# Designing a Minibinder Against a Universal Stress Protein, One Mutant at a Time

The target is a universal stress protein from Catenulisporales.

Target sequence: MLRSPSVPIPLLRRAPRRTGPAPPPSSALLVVSQTSAAPSPDAVARAVEAADGSPVTVMTVLRIHGSGLGVPHPGLLPTAREREQGRAAIAAAIAALEASGAPAHGEIAITRAEARAIARTARAVGTTTVILDLPGPHGLRHLIEGSLAAQLRRRLRGEAVVVQ

Starting binder, 72 residues: GPDGDDSWEEFEEFIRELGSPRARRILREVLTNPEVMRELDRILDEDGDIYTFEDLYRLMEAAYERYLRRRR

Backbone model:
């Protein structure tokens, strides 16, 4: 049985069943870093603007850890610390969005392919604008983060606008 | 470590609650057969986005089925 928790951030357990109607489509998807203490004010403002009165979906991505040794081990799942960090980042973003007048709910995806998971979520909730609030560039990280935006634009071609 | 074990303990409970000998066999194969784990690794790379334990189980099931097909 799947349930959504009262906190909208499930962690690999069955999501509790939602009590009440399914959430409405979400025209804005805000993607935050799993380690974010707070979303940037610019990202919040862009998400509120893009939502235009509809709810915002807030998302973070947790990576599946690989062994790298060629010997399989089921310890590929995120640790409890990583899960709690992701929950906290989502909760902080929801609080910031709600303080700015936008209803919000969160999603956590566990994946090896961040752009794929983000695009899947965007399609599932009907998003037309994806806002990326990821760590600023420090040397080569800027190129890596730009690659994520490029990958998302390819995957979402014509379905949604990606804002950095 | 103990943090990683929490997630697997929760997943094992999910599998037990299904009450399916097949689900238990699939989990055992993933945990003990390197060829099944390698198939799971490929699937995780190709199309493995996990939101729930049911998602993870279905990927494990797919990995096991790929393994069986390769051995024919």
């Amino acid at each position: 049985m799947l349930r959504s928790p009262s906190v909208p951030i499930p962690l690999l357990r069955r999501a509790p069943r939602r009590t009440g109607p399914a959430p409405p489509p979400s025209s804005a998807l805000l993607v935050v870093s799993q380690t974010s203490a707070a979303p940037s004010p610019d990202a919040v403002a862009r998400a509120v603007e893009a939502a235009d009165g509809s709810p915002v979906t807030v998302m973070t991505v947790l990576r599946i850890h690989g062994s790298g040794l060629g010997v399989p081990h089921p310890g590929l799942l995120p640790t409890a610390r990583e899960r709690e960090q992701g929950r906290a980042a989502i909760a902080a973003a929801i609080a910031a969005l709600e303080a700015s007048g936008a209803p919000a709910h969160g999603e956590i995806a566990i994946t090896r392919a961040e752009a794929r998971a983000i695009a899947r979520t965007a399609r599932a909730v009907g998003t037309t604008t994806v806002i990326l609030d990821l760590p600023g560039p420090h040397g080569l990280r800027h190129l890596i983060e730009g690659s994520l935006a490029a990958q998302l634009r390819r995957r979402l071609r014509g379905e949604a606008v990606v804002v950095q | 470590g103990p943090d990683g074990d929490d997630s697997w303990e929760e997943f094992e409970e999910f599998i037990r609650e299904l009450g399916s000998p097949r689900a238990r066999r699939i989990l055992r194969e993933v945990l003990t057969n390197p060829e099944v784990m390698r198939e799971l690794d490929r699937i995780l790379d190709e199309d493995g986005d996990i939101y729930t334990f049911e998602d993870l189980y279905r990927l494990m099931e797919a990995a096991y089925e790929r393994y069986l097909r390769r051995r024919r």

Every structure here is a computed model, and every verdict on binding is a prediction from a modeled interface, not a measurement.

## 1. Glu17→Tyr

The first mutant changes Glu17, in the binder's helix 1, to tyrosine, and it ranks level with the starting design. Glu17 has no steady contact with the target. Tyr17 finds one, packing on the target's Pro5, but the pose shifts and the binder's Met37 loses its packing on target Pro72. The new contact and the lost one may roughly cancel. The starting design remains the running best.

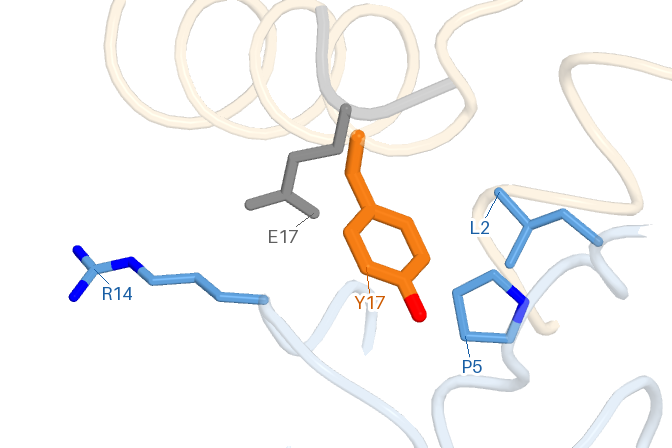
Close-up of Glu17→Tyr near target residues Leu2, Pro5 and Arg14, with the old side chain gray, the new one orange and the target's residues blue. Here and below, any dashes link polar atoms that lie close in one sampled model; the description keeps to bonds found in a majority of the models.

## 2. Leu44→Ile / Asp49→Trp

This double mutant pairs Leu44→Ile in helix 3 with Asp49→Trp in the loop that follows, and it ranks far worse than the running best. In the starting design, Leu44 packs on the target's Ile64 and Arg112, while its backbone hydrogen-bonds to Arg116. Asp49 hydrogen-bonds to target Thr111 and forms salt bridges with Arg116 and Arg120. The mutant settles into no trustworthy pose, so its new contacts can't be read. Tryptophan has no negative charge to offer two arginines, which may be part of the trouble, but the pair can't be separated. Neither substitution is kept.

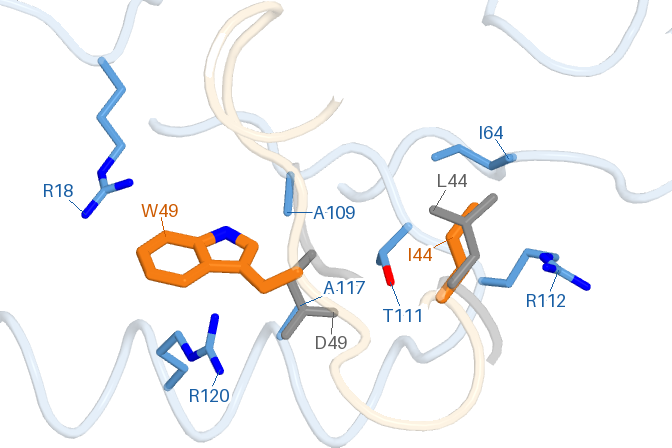
Close-up of Leu44→Ile and Asp49→Trp near target residues Ile64, Thr111, Arg112, Ala117 and Arg120.

## 3. Asp5→Asn

Asp5, in the loop before helix 1, becomes asparagine, and the mutant outperforms the running best in silico. Asp5 makes no steady contact with the target. The Asn5 side chain hydrogen-bonds to the backbone of the target's Pro74 and Leu77, and the binder's Pro2 now packs on Pro72, His73 and Pro74. Asp49 gives up its packing on Arg116. A neutral amide probably suits this stretch of target backbone better than a charged carboxylate does. Asn5 is carried forward in the new running best.

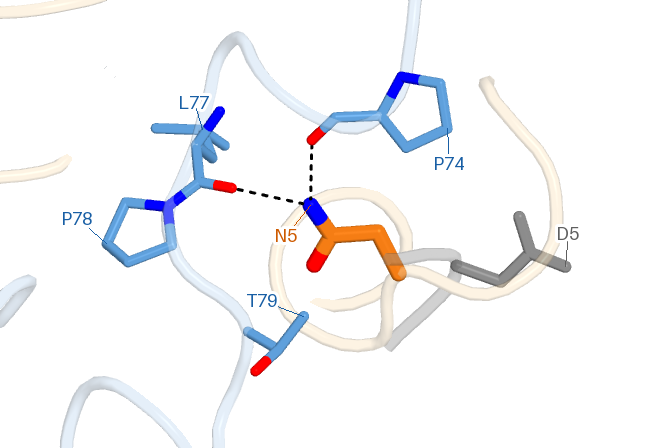
Close-up of Asp5→Asn near target residues Pro74, Leu77, Pro78 and Thr79, with the old binder laid onto the new pose.

## 4. Asp47→Tyr

Replacing Asp47, in the loop after helix 3, with tyrosine leaves the ranking essentially unchanged. Asp47 forms a salt bridge with the target's Arg120. Tyr47 can't, though its backbone now hydrogen-bonds to the same arginine. That bond may make up for the lost charge pair. The running best stays as it was, with Asp47.

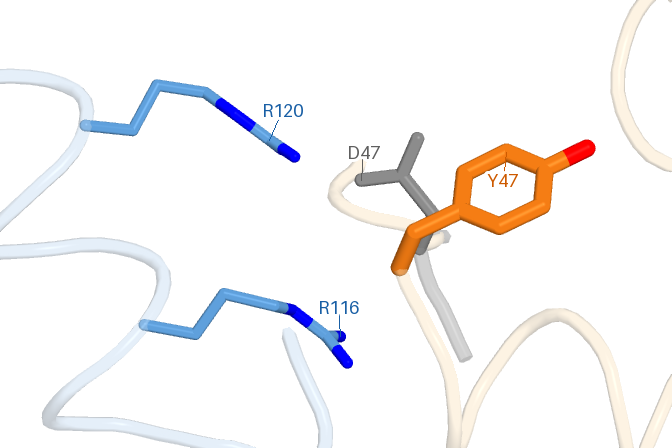
Close-up of Asp47→Tyr near target residues Arg116 and Arg120.

## 5. Glu17→Gln / Tyr51→Ala

Here Glu17→Gln in helix 1 joins Tyr51→Ala in the loop before helix 4, and predicted affinity falls steeply. In the running best, Glu17 forms a salt bridge with the target's Arg13. Tyr51 packs on Ile108 and Ala109 and shares a backbone-to-backbone hydrogen bond with Leu11. The model gives no reliable placement for either new residue. Losing the tyrosine ring is the likelier culprit, since the earlier Glu17→Tyr mutant held level, but this pair doesn't prove it. Both substitutions are dropped.

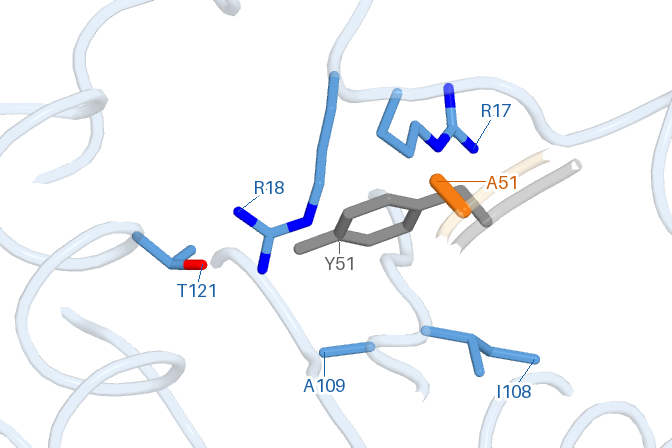
Close-up of Tyr51→Ala near target residues Arg17, Arg18, Ile108, Ala109 and Thr121.

## 6. Asp6→His / Phe11→His

Two helix 1 residues, Asp6 and Phe11, both become histidine, and the double mutant ranks far below the running best. The Asp6 side chain hydrogen-bonds to the backbone of the target's Ala80 and packs against that residue. His6 instead packs on Gly75 and Thr79 and hydrogen-bonds to Glu82. Phe11, with no steady contact before, gives way to a His11 that packs on Leu77. So both histidines find partners, yet the pose shifts and Pro2 loses its packing on Pro72, His73 and Pro74. The local gains apparently don't pay for that disruption, and which histidine causes it is unclear. Asp6 and Phe11 stay.

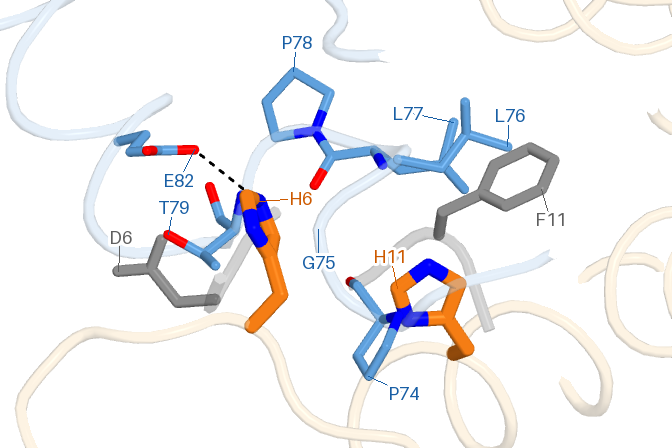
Close-up of Asp6→His and Phe11→His near target residues Gly75, Leu77, Thr79 and Glu82, with the old binder laid onto the new pose.

## 7. Asp49→Gln

With Asp49 changed alone, to glutamine, the mutant underperforms the running best in silico. Asp49 hydrogen-bonds to the target's Thr111, forms salt bridges with Arg116 and Arg120, and packs on Ala117. Gln49 keeps only a hydrogen bond to Arg120. Nearby, Gly48's backbone picks up Thr111, while Tyr51 trades Ala109 for contacts with Pro8 and Ile9. Glutamine is polar but uncharged, so it can't replace the two salt bridges, which probably accounts for much of the drop. Asp49 is retained.

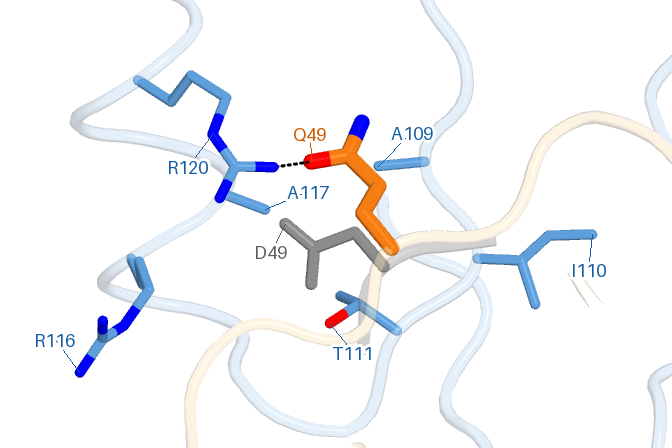
Close-up of Asp49→Gln near target residues Thr111, Arg116, Ala117 and Arg120.

## 8. Met37→Phe / Thr52→Phe

Phenylalanine replaces both Met37 in helix 3 and Thr52 in the loop before helix 4, and the result is a tie with the running best. Met37 packs on the target's Gly70, Val71, Pro72 and Leu76; Phe37 keeps all but Leu76. Thr52 packs on Leu12 and Arg14, and Phe52 adds Ala15 and Pro16. Elsewhere, Pro2 loses Pro72 and Ile50 loses its packing on Ile110. The larger side chain at 52 gains surface, but those losses may offset it. Neither substitution is carried forward.

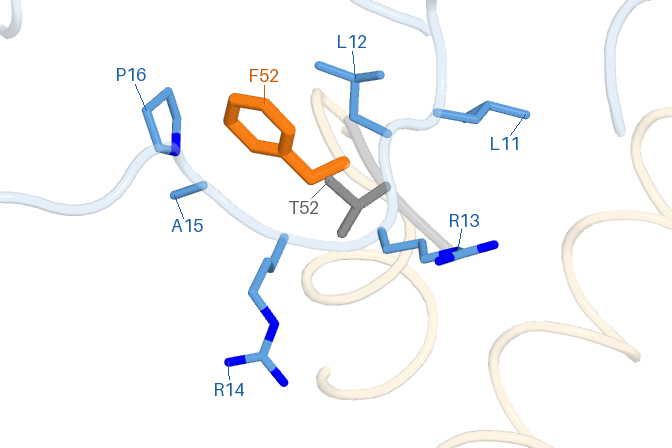
Close-up of Thr52→Phe near target residues Leu12, Arg14, Ala15 and Pro16.

## 9. Asp45→Tyr

Asp45, in helix 3, becomes tyrosine, and the mutant ranks far worse than the running best. Asp45 forms a salt bridge with the target's Arg112, and its backbone hydrogen-bonds to Arg116. Tyr45 keeps the backbone bond and packs on Arg112, but the charge pair is gone. Pro2 also lets go of Pro72, His73 and Pro74. Packing against an arginine seems a poor substitute here for neutralizing its charge. Asp45 stays.

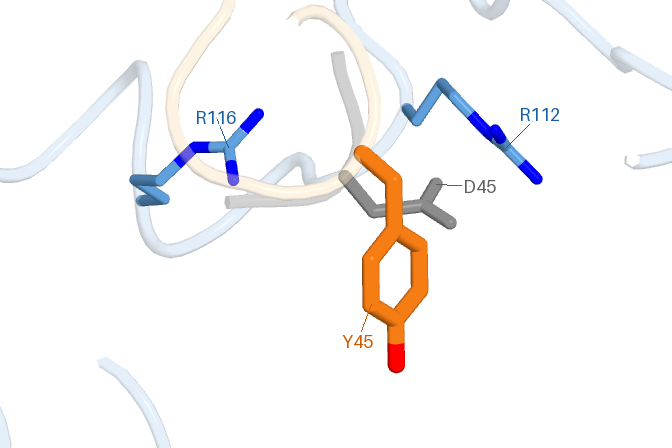
Close-up of Asp45→Tyr near target residues Arg112 and Arg116.

## 10. Leu44→Val / Asp47→Met

This mutant combines Leu44→Val in helix 3 with Asp47→Met in the following loop, and its predicted affinity falls sharply. Val44 keeps what Leu44 has in the running best: packing on the target's Arg112 and a backbone hydrogen bond to Arg116. Met47 loses the salt bridge with Arg120 and makes only slight contact with Arg116. Pro2 and Asn5 also lose some of their contacts. Yet Asp47→Tyr lost the same salt bridge without a penalty, so the contacts don't fully explain so large a drop or assign it to one substitution. Leu44 and Asp47 remain.

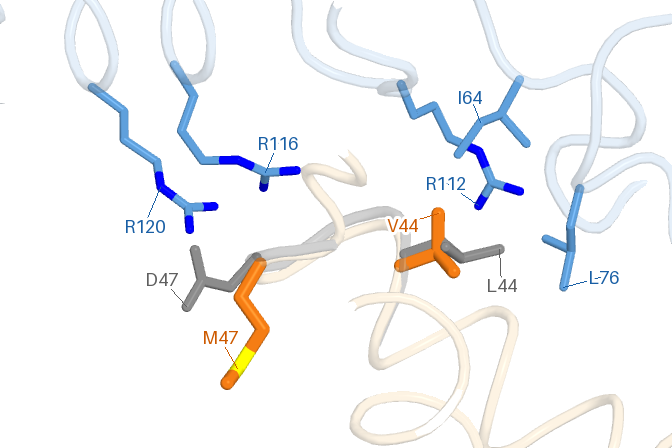
Close-up of Leu44→Val and Asp47→Met near target residues Arg112, Arg116 and Arg120.

## 11. Leu31→Ile / Glu46→Asp

Two conservative substitutions, Leu31→Ile in helix 2 and Glu46→Asp in helix 3, together rank worse than the running best. Leu31 packs on the target's Pro72, whereas Ile31 only grazes it. Residue 46 hydrogen-bonds to Arg116 through its backbone, and that bond survives the change. Pro2 drops its three contacts as well. The weakened packing around Pro72 fits the result, though the pair leaves the cause unproven. Both original residues are kept.

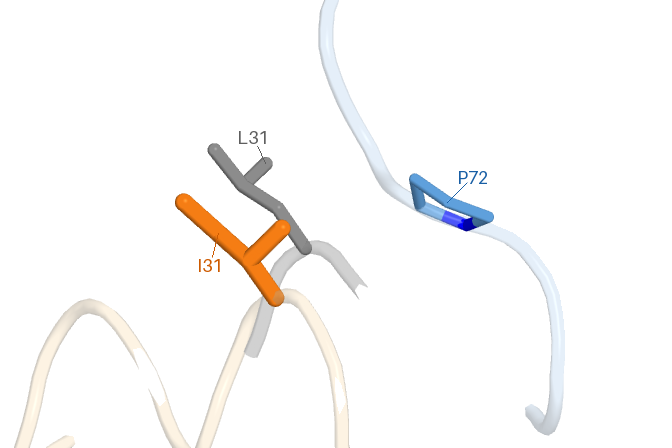
Close-up of Leu31→Ile near target residue Pro72.

## 12. Asp41→Gly

Asp41, in helix 3, is cut back to glycine, and the mutant ranks worse than the running best. Asp41 holds the target's Arg112 twice, by a salt bridge and by a backbone hydrogen bond. Gly41 has only a faint contact with that arginine, and Pro2 again loses Pro72, His73 and Pro74. With no side chain, glycine can't supply the negative charge, a likely part of the loss. Asp41 stays in place.

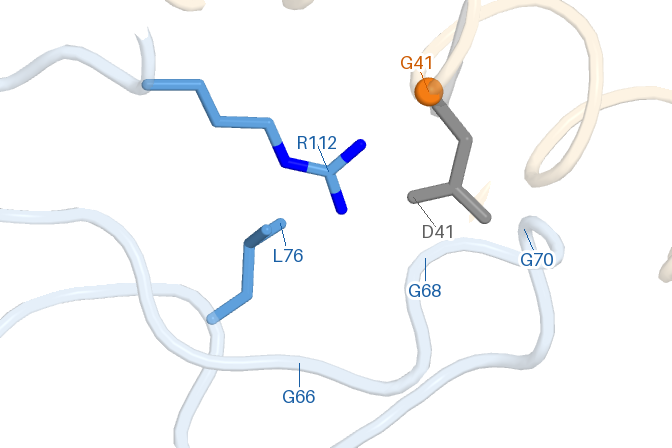
Close-up of Asp41→Gly near target residues Gly70, Leu76 and Arg112.

## 13. Glu17→Ser

Changing Glu17 in helix 1 to serine makes no real difference to the ranking. The salt bridge with the target's Arg13 disappears and Ser17 makes no steady contact, while Asp49 regains packing on Arg116. The Arg13 salt bridge apparently contributes little to the prediction. The running best keeps Glu17.

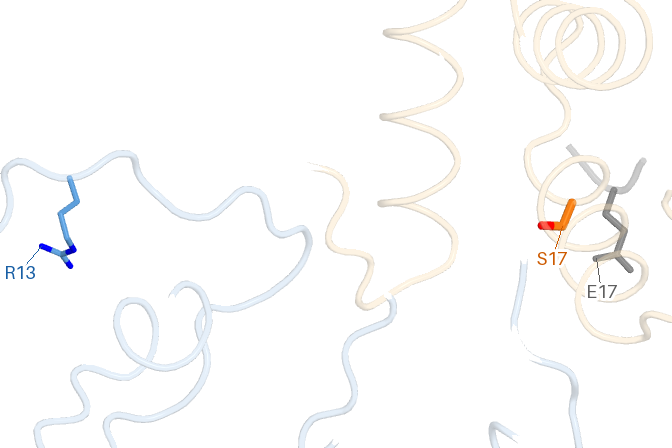
Close-up of Glu17→Ser near target residue Arg13.

## 14. Tyr51→Ile / Leu56→Val

Tyr51→Ile, in the loop before helix 4, is combined with Leu56→Val in that helix, and the pair ranks far worse. Ile51 keeps the backbone-to-backbone hydrogen bond with the target's Leu11 but loses the packing on Ile108 and Ala109. Val56 still packs on Leu77, as Leu56 does. Pro2 loses Pro72. The missing tyrosine ring is the clearest local change, though the smaller residue at 56 may also matter. Neither substitution is adopted.

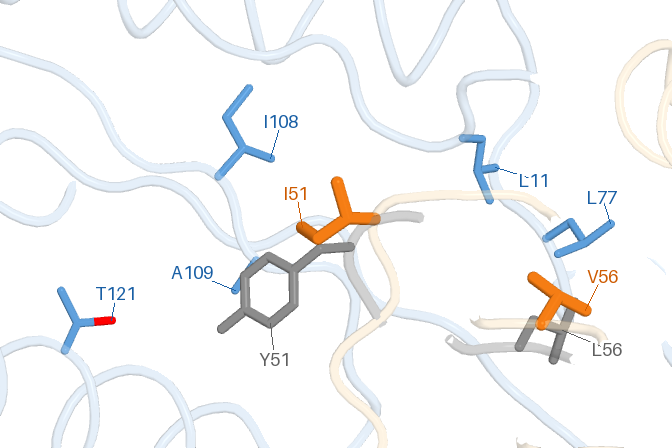
Close-up of Tyr51→Ile and Leu56→Val near target residues Leu11, Leu77, Ile108 and Ala109.

## 15. Met37→Glu

Met37, in helix 3, becomes glutamate, and the mutant underperforms the running best in silico. Met37 packs on the target's Gly70, Val71, Pro72 and Leu76. Glu37 manages only light touches on Gly70, Val71 and His73, and Pro2 loses Pro72 and Pro74. A charged side chain is probably a poor match for this largely nonpolar patch. Met37 is kept.

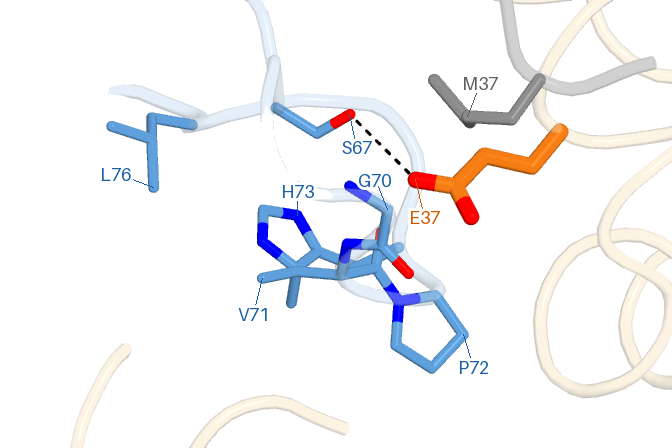
Close-up of Met37→Glu near target residues Gly70, Val71, Pro72, His73 and Leu76.

## 16. Ile50→Phe / Leu56→Phe

Phenylalanine replaces Ile50, in the loop after helix 3, and Leu56, in helix 4, and the double mutant ranks far better than the running best. Ile50 packs on the target's Ile110 and shares a backbone-to-backbone hydrogen bond with it. Phe50 keeps both and adds packing on Ile64 and Leu77. Phe56 packs on Leu77, as Leu56 did. In helix 1, Ser7 and Trp8 gain hydrogen bonds to the backbone of Ala80 and Pro74, and Phe11 now packs on Leu77. These gains come despite lost contacts with target Leu12 and Arg13. The larger aromatic side chains probably fill the greasy surface better, but the two can't be credited separately. Both are carried forward.

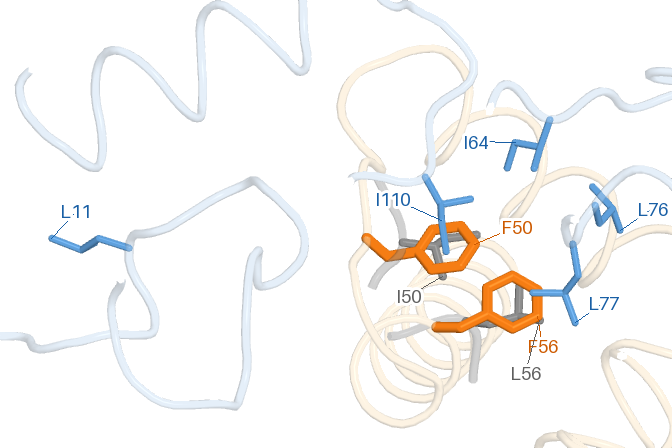
Close-up of Ile50→Phe and Leu56→Phe near target residues Ile64, Leu76, Leu77 and Ile110.

## The best design

The overall best is this last mutant: the starting design plus Asp5→Asn, Ile50→Phe and Leu56→Phe. It ranks far better than the start, with a confidently predicted interface.

Final binder sequence: GPDGNDSWEEFEEFIRELGSPRARRILREVLTNPEVMRELDRILDEDGDFYTFEDFYRLMEAAYERYLRRRR

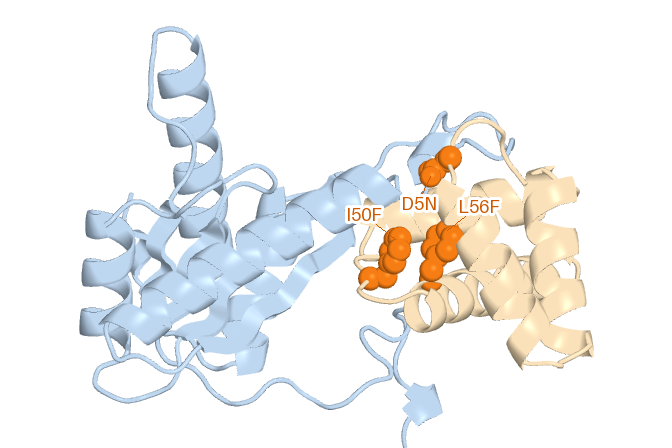
The whole final complex, with the target pale blue, the binder pale orange, and the side chains that differ from the start shown as orange spheres.

## What this target wants from a binder

The predictions favor a binder that meets two kinds of surface. The first is a row of target arginines: Arg112, Arg116 and Arg120. It calls for acidic side chains at binder positions 41, 45 and 49, where every substitution tried ranks worse, although Asp49→Trp was tested only alongside another change. Position 47 is more forgiving: tyrosine holds level there, while methionine fails only in a pair.

The second surface is greasy, running through target residues Gly70, Val71, Pro72, Leu76 and Leu77 and on to Ile64 and Ile110. Position 37 wants a nonpolar side chain: methionine works, phenylalanine is tolerated in a pair, and glutamate ranks worse. Positions 50 and 56 favor phenylalanine, at least together. Tyr51 looks worth keeping for its packing on Ile108 and Ala109, though both replacements came with a second substitution. Leu31 and Leu44 also look safest unchanged, with the same caveat.

Between these surfaces, position 5 favors a neutral asparagine that can reach the target's backbone, a reminder that more negative charge isn't always better. Position 17 matters little, since tyrosine and serine both hold level. What to avoid, then, is removing acids that face the arginines, putting charge on the greasy patch, or trimming the side chains that cover it.